Our target is Prophage PSSB64-02, a protein from Pseudomonas, and the sequence we use may be just one domain of it. The site is almost entirely helical, a surface of hydrophobic side chains mixed with polar and acidic ones.

Here is the target: MTLHQATIDEARDCARLFRLGRDIEGALKMVELIDRSMPLLGEMSAVDQAKGAQVLGEILACQERQDWIGLADWLEVEFVELF

And here is our starting binder, a nanobody of 126 residues: EVQLVESGGGLVQPGGSLRLSCAASGFTIMFRGMSWVRQAPGKGLEWIGRIRVTGGTEYNPSLKSLVTISRDNSKNTLYLQMNSLRAEDTATYYCAREPFVFLFPPPNPLDALDYWGQGTTVTVSS

This is the structural model for those sequences.
């Protein structure tokens, strides 16, 4: 299993927690997920890094308005597509 | 390890302009929200503004006309441009990093910041 695939699997697990209404667990998992993803994003091209920043910005916007289902959608669709 | 190092402070005359820099290492500023904060002698901390991951900026309304926050992602550096400086702008200026996620966002944005630089001192005097 590649490091990219492990990241994808973790994002999907995190999205599942949000969909189950386990928001605090999801948020804690998401912090760890994003922190481990930073080195991977930093090694990408400038174009792909810009896409990563935009996706992260949208995820943070969902968290600020407590849109946990929207956050899960971003994690399991757009975030996983970065890898 | 995460480090934030501010520079560009010094003595400046009233009405002058100054650009402060904050060199980041140990993380990529492009993927983090960043803030500028200042502390005048004998006063509390005053939040100046922030730049979001997307590049959007937000400013303290009392300072909005005087300051501009920008970044250069290729140099991993945050900037604070200050114009029309006054004696009351004399302070130590800090850059600080925002966390990715808050479980419970605090009402004071200063309490949210997880890493701080050492600060650079600006003195506005005739």
């Amino acid at each position: 299993m590649t490091l990219h695939q492990a990241t994808i699997d973790e994002a999907r697990d995190c999205a599942r927690l949000f969909r189950l209404g386990r928001d605090i667990e999801g948020a804690l998992k998401m912090v760890e997920l994003i922190d481990r993803s930073m080195p991977l994003l930093g090694e990408m091209s400038a174009v792909d890094q810009a896409k990563g920043a935009q996706v992260l910005g949208e995820i943070l916007a969902c968290q600020e308005r407590q849109d946990w289902i929207g956050l899960a959608d971003w994690l399991e669709v757009e975030f996983v597509e970065l890898f | 390890e995460v480090q934030l190092v501010e520079s560009g402070g010094g003595l400046v005359q009233p009405g002058g302009s100054l650009r402060l820099s904050c060199a980041a290492s140990g993380f990529t500023i492009m993927f983090r929200g960043m803030s500028w904060v200042r502390q005048a002698p004998g006063k509390g901390l005053e939040w100046i503004g922030r730049i979001r991951v997307t590049g959007g900026t937000e400013y303290n309304p009392s300072l909005k006309s005087l300051v501009t926050i920008s970044r250069d992602n290729s140099k991993n550096t945050l900037y604070l441009q200050m114009n029309s400086l006054r004696a009351e702008d004399t302070a130590t200026y800090y850059c600080a990093r925002e966390p990715f996620v808050f479980l419970f966002p605090p009402p004071n944005p200063l309490d949210a910041l997880d890493y701080w630089g050492q600060g650079t001192t600006v003195t506005v005097s005739s």

Numbering runs sequentially along each chain, with no antibody scheme. Every structure and every verdict on binding here comes from computation, not experiment.

All three of the nanobody's binding loops take part. In CDR1, M30 and F31 lie against the target around Q49 and A53. In CDR2, R52 forms a salt bridge with target E64, while V53 and T54 sit along the target helix that carries G57 and L60. In CDR3, residues 100 to 103 cover the target from A27 to I34 and also reach its Q63. Each round edits the best design so far, which we'll call the incumbent.

## Round 1: positions 30 and 102

Changing M to N at position 30 and F to R at position 102 is likely a setback. In the incumbent, binder M30 rests on target Q49 and A53, and the backbone of F102 hydrogen-bonds to target Q63. Both edits trade a hydrophobic side chain for a polar one. The variant can't be placed reliably on the target, so we can't say which matters more. We keep the starting design.

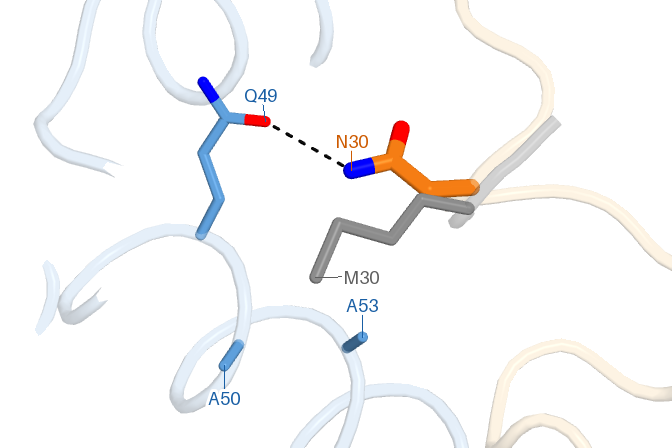
M to N at position 30, with the old side chain gray, the new one orange, and target Q49, A50 and A53 blue. The close-ups each come from a single predicted structure, whose polar contacts are dashed; the text goes by what most predictions agree on, which may be fewer bonds.

## Round 2: positions 54 and 101

With T to S at position 54 and V to F at position 101, this binder is predicted to grip the target better. Binder V101 touches target M30 and V31; the larger ring keeps both and adds A27 and Q63. Meanwhile, serine only grazes target G57, where threonine sits snugly. The ring's extra reach is a plausible explanation, though the edits aren't tested separately. Both carry forward.

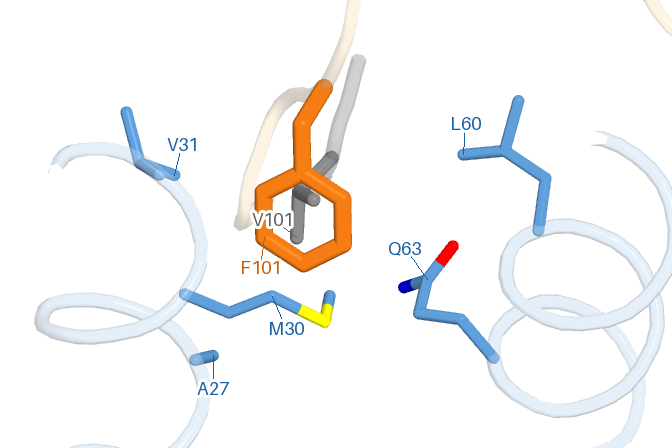
V to F at position 101, beside target A27, M30, V31, L60 and Q63.

## Round 3: positions 31 and 100

Following F to L at both positions 31 and 100, the binder is expected to bind more weakly. Binder F31 nestles among target M38, L41, Q49, A53 and L56, and F100 now meets target I34, M38, L56 and L60. Shrinking both rings may leave this shared hydrophobic patch underfilled, but there's no trustworthy structure to check. The incumbent stays.

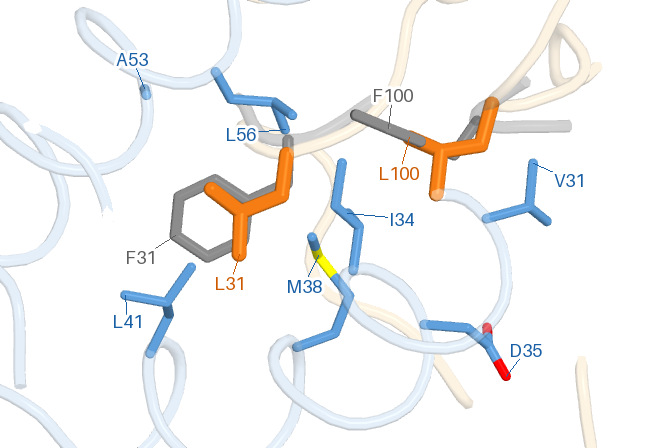
F to L at positions 31 and 100, near target I34, M38, L41 and L56.

## Round 4: position 100

The computed effect of F to L at position 100 alone is neutral. Leucine keeps target I34 but gives up M38, L56 and L60, and binder F31 slips off target Q49. So those contacts seem dispensable, which points suspicion at position 31 in the previous round. We don't adopt the edit.

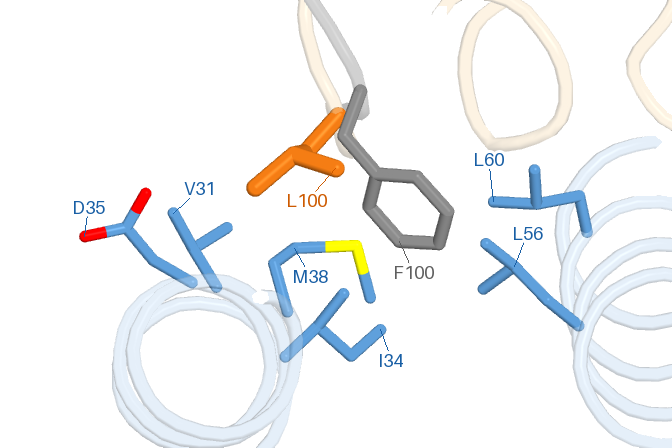
F to L at position 100, with target I34, M38, L56 and L60.

## Round 5: positions 32 and 100

Modeling suggests that, upon changing R to L at position 32 and F to S at position 100, the binder loses much of its affinity. Binder R32, in CDR1, only brushes target M38, while F100 covers hydrophobic surface that a polar serine may suit poorly. Losing the arginine's charge could matter too, and no convincing complex emerges to settle it. Neither edit is kept.

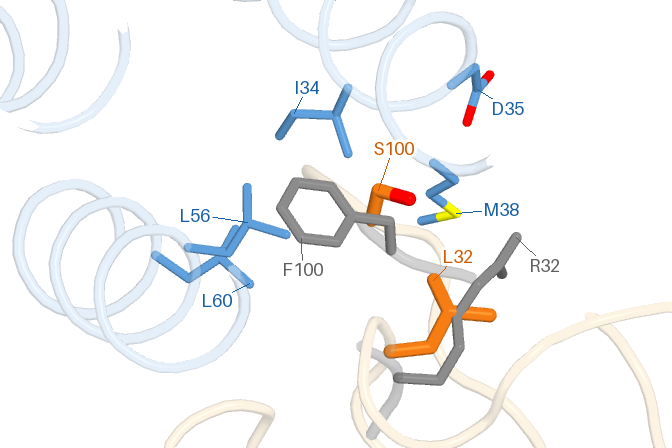
R to L at position 32 and F to S at position 100, near target I34, D35 and M38.

## Round 6: position 54

Changing S to P at position 54 is likely an improvement. Where serine hardly reaches target G57, proline settles against target A53 and Q54, although binder M30 loses its own contact with A53. Proline offers a compact nonpolar ring and restricts the backbone, and either property could help CDR2 fit against the helix. This becomes our incumbent.

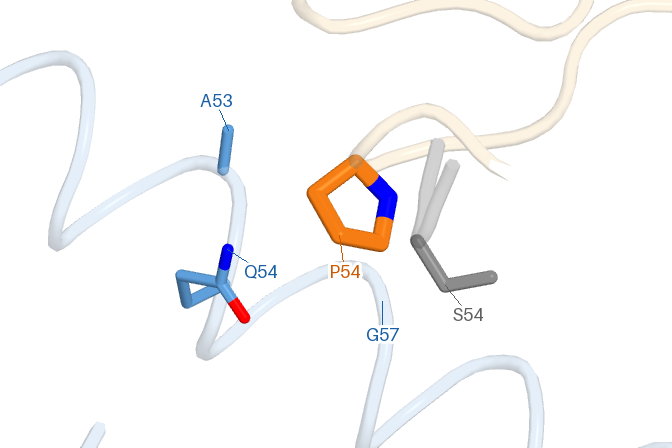
S to P at position 54, beside target A53, Q54 and G57.

## Round 7: position 54

With P to H at position 54, the modeled binder grips the target worse. Histidine leans on target G57 instead of A53 and Q54. Binder M30 recovers target A53, but that apparently doesn't compensate. Taken with the previous round, this suggests that proline's shape and placement count for more than touching G57. Proline stays.

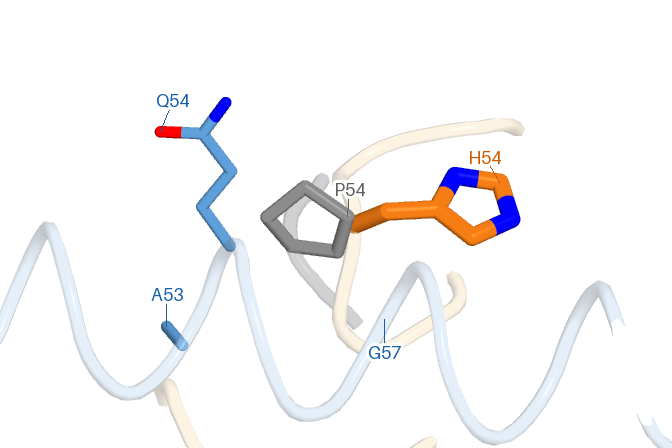
P to H at position 54, beside target A53, Q54 and G57.

## Round 8: positions 53 and 100

Following V to Q at position 53 and F to L at position 100, predicted binding is far weaker, and the binder's placement becomes uncertain. In the incumbent, binder V53 sits on target A53, L56 and L60, all nonpolar. Since the leucine edit is neutral in round 4, the likelier culprit is a longer, polar glutamine on that surface. We keep the incumbent.

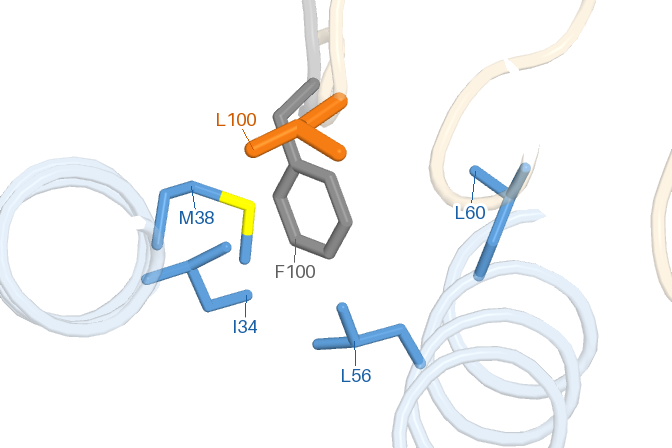
F to L at position 100, facing target I34, M38, L56 and L60.

## Round 9: positions 30 and 31

The predicted effect of M to Q at position 30 and F to Y at position 31 is strongly detrimental. Binder M30 touches only target Q49, whereas F31 is surrounded by residues including target M38, L41 and L56. Tyrosine's hydroxyl may find neither room nor a partner there. But we have two edits and no dependable structure, so that remains an inference. Both are dropped.

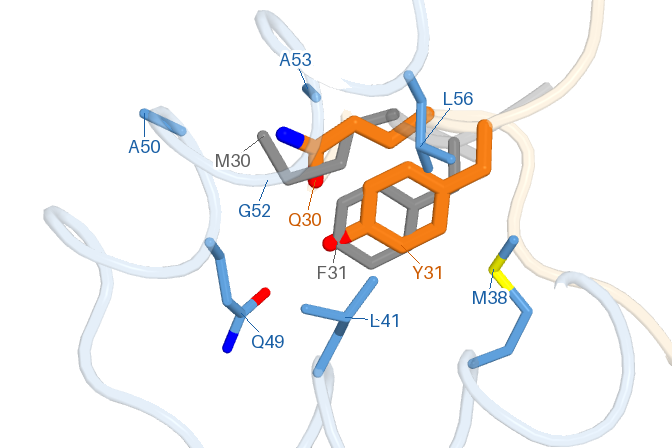
M to Q at position 30 and F to Y at position 31, near target M38, L41, Q49 and L56.

## Round 10: positions 32 and 50

Modeling suggests that, with R to E at position 32 and R to Y at position 50, the binder loses affinity. Binder R32 now skims target D35, while glutamate skims M38. At position 50, in CDR2, neither residue holds a steady contact. So the contacts explain little, though removing positive charge near target D35 and E64 may be unfavorable. Both arginines remain.

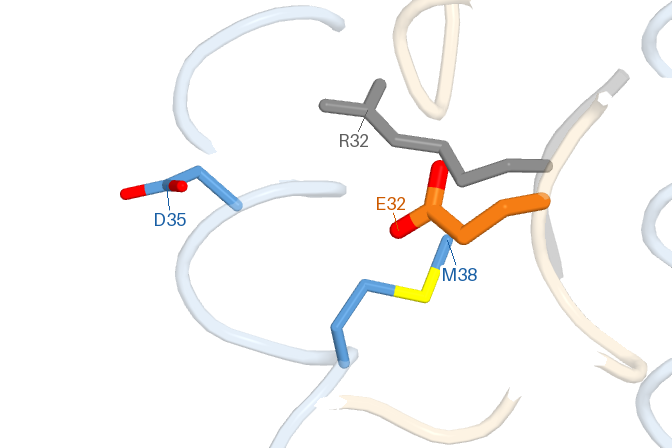
R to E at position 32, with target D35 and M38.

## Round 11: position 100

Changing F to L at position 100, now with binder P54 in place, is likely a wash. Leucine touches target V31 and I34, letting go of M38, L56 and L60. Again the aromatic ring looks optional, which strengthens the case against the glutamine in round 8. The incumbent is unchanged.

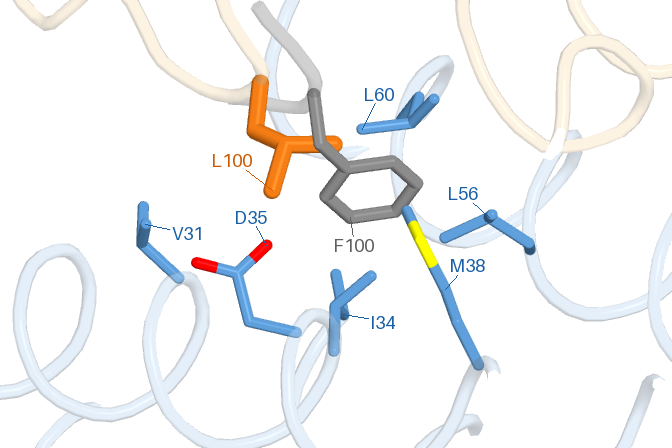
F to L at position 100, among target V31, I34, M38, L56 and L60.

## Round 12: positions 53 and 102

With V to A at position 53 and F to V at position 102, this binder is expected to grip far worse. Alanine may be too short to cover target A53, L56 and L60 as valine does. At 102, a side chain branched close to the backbone could disturb the hydrogen bond to target Q63. With no credible arrangement of the pair, both ideas stay open. We discard the variant.

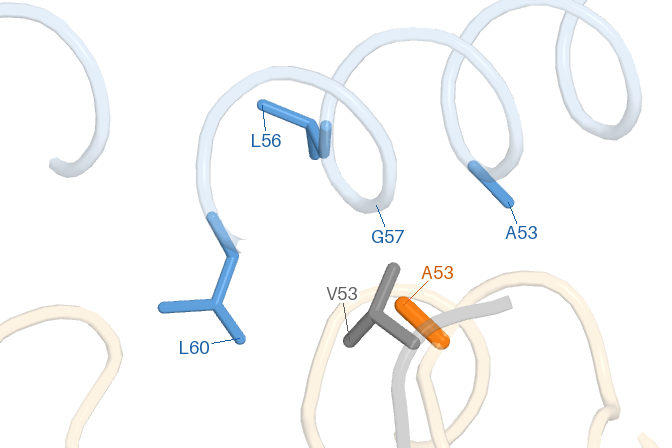
V to A at position 53, against target A53, L56, G57 and L60.

## Round 13: position 31

Following F to N at position 31, the binder is predicted to bind far more weakly. Here we have this position on its own, and the variant finds no well-defined seat on the target. A small polar amide presumably can't replace the ring among target M38, L41, Q49, A53 and L56. That fits rounds 3 and 9, which also remove this phenylalanine. We hold on to F31.

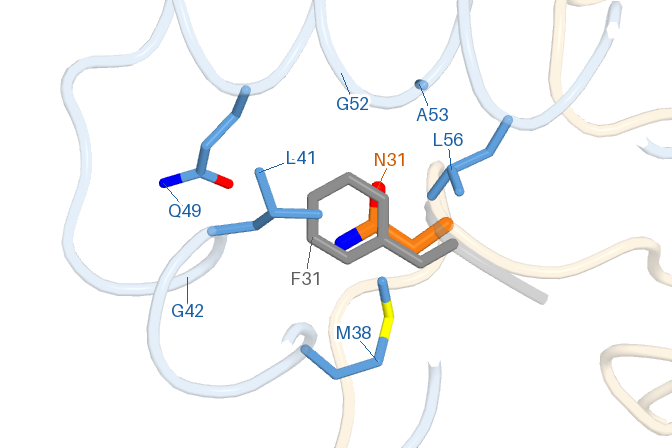
F to N at position 31, among target M38, L41, Q49, A53 and L56.

## Round 14: position 101

The modeled effect of F to L at position 101 is neutral. Leucine loses target M30 but keeps A27, V31 and Q63. The starting valine reaches neither A27 nor Q63, so hydrophobic reach may matter more here than aromaticity. The incumbent keeps F101.

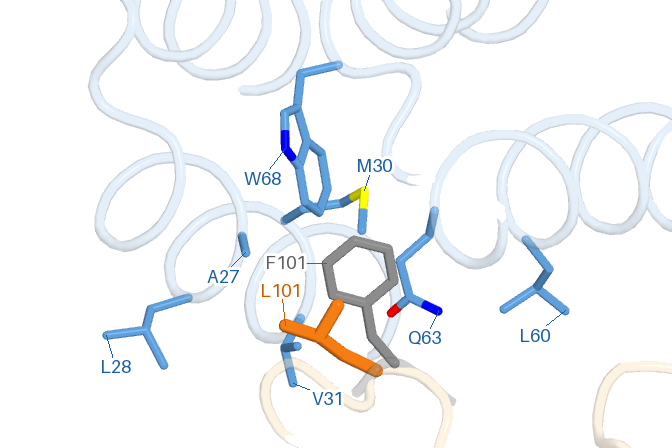
F to L at position 101, with target A27, M30, V31 and Q63.

## Round 15: positions 101 and 103

Modeling suggests that, upon changing F to D at position 101 and L to T at position 103, the binder loses affinity. Aspartate only grazes target V31 and Q63, and threonine makes glancing contact with I24 and A27, where leucine rests firmly on A27. Binder F102 now leans on target L60 and Q63 but loses its backbone hydrogen bond. Small polar residues seem to loosen this stretch of CDR3, and we keep neither.

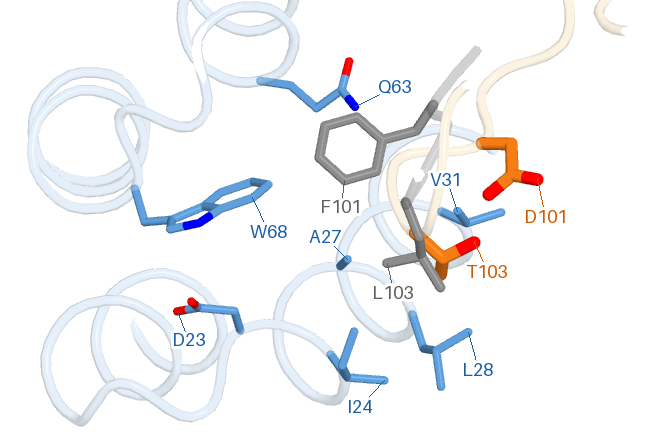
F to D at position 101 and L to T at position 103, near target I24, A27, V31 and Q63.

## Round 16: positions 100 and 102

Changing F to P at position 100 and F to L at position 102 is likely a large improvement. Proline sits on target V31 and I34, giving up M38, L56 and L60, and leucine preserves the backbone hydrogen bond to target Q63.

Now notice what happens elsewhere. Binder F101 trades target V31 for F18 and I34, and binder R50 gains a salt bridge with target E64. Perhaps a reshaped CDR3 lets the whole binder seat better, but we can't credit either edit alone. Both go into the incumbent.

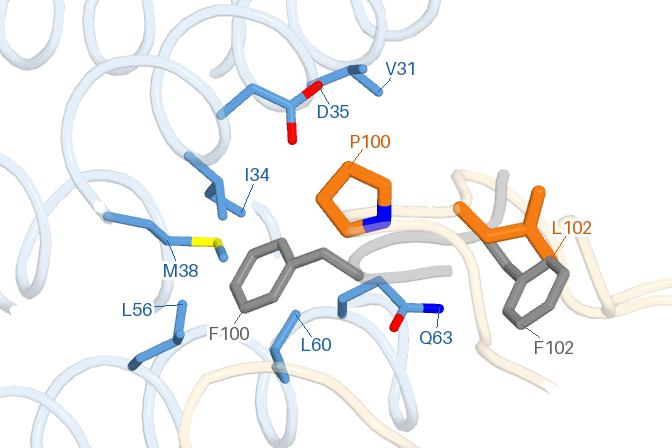
F to P at position 100 and F to L at position 102, near target V31, I34, L60 and Q63.

## Round 17: position 100

With P to A at position 100, the computed grip is about the same. Alanine keeps target I34 and loses V31. So proline's rigid ring seems unnecessary, and the previous gain may owe more to a smaller residue here, to binder L102, or to both. We stay with proline.

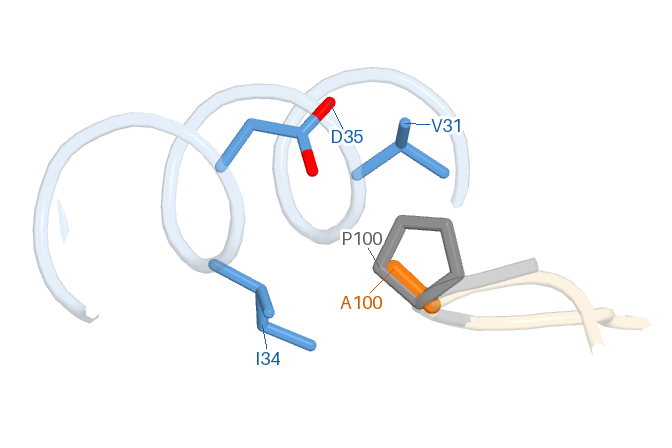
P to A at position 100, beside target V31, I34 and D35.

## What this target wants

Our best design is the one from round 16, predicted to bind far better than the start. It carries T to P at position 54, F to P at position 100, V to F at position 101 and F to L at position 102.

Here is its sequence: EVQLVESGGGLVQPGGSLRLSCAASGFTIMFRGMSWVRQAPGKGLEWIGRIRVPGGTEYNPSLKSLVTISRDNSKNTLYLQMNSLRAEDTATYYCAREPPFLLFPPPNPLDALDYWGQGTTVTVSS

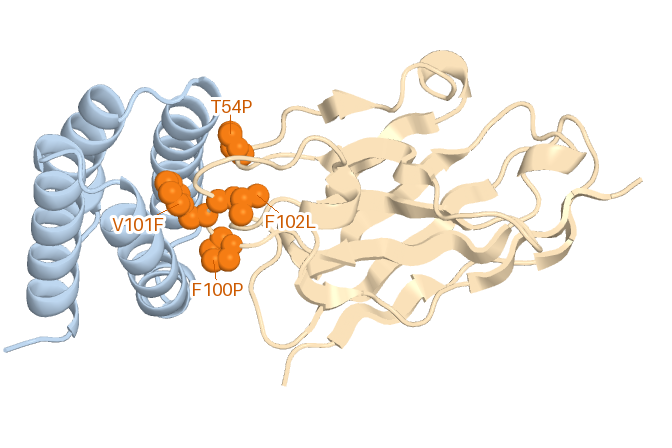
The whole final complex, with the target pale blue, the binder pale orange, and side chains that differ from the start as orange spheres.

The predictions favor a hydrophobic core drawn from all three loops. That means phenylalanine at binder position 31, among target M38, L41 and L56; valine at 53, on target A53, L56 and L60; and proline beside it at 54. In CDR3, they favor a large hydrophobic residue at 101, where phenylalanine ends up reaching target F18 and L71, and a small nonpolar one at 100 paired with leucine at 102, whose backbone bonds to target Q63. Binder L103 extends the patch to target I24 and W68.

Around that core, they favor positive charge, with binder R32 pairing with target D35, and R50 and R52 with target E64.

And what should we avoid? The clearest predicted penalties are asparagine at binder position 31 and histidine in place of proline at 54. Paired edits also warn against other replacements for F31, a polar or shorter residue at 53, small polar residues at 101 and 103, and stripping away the arginines.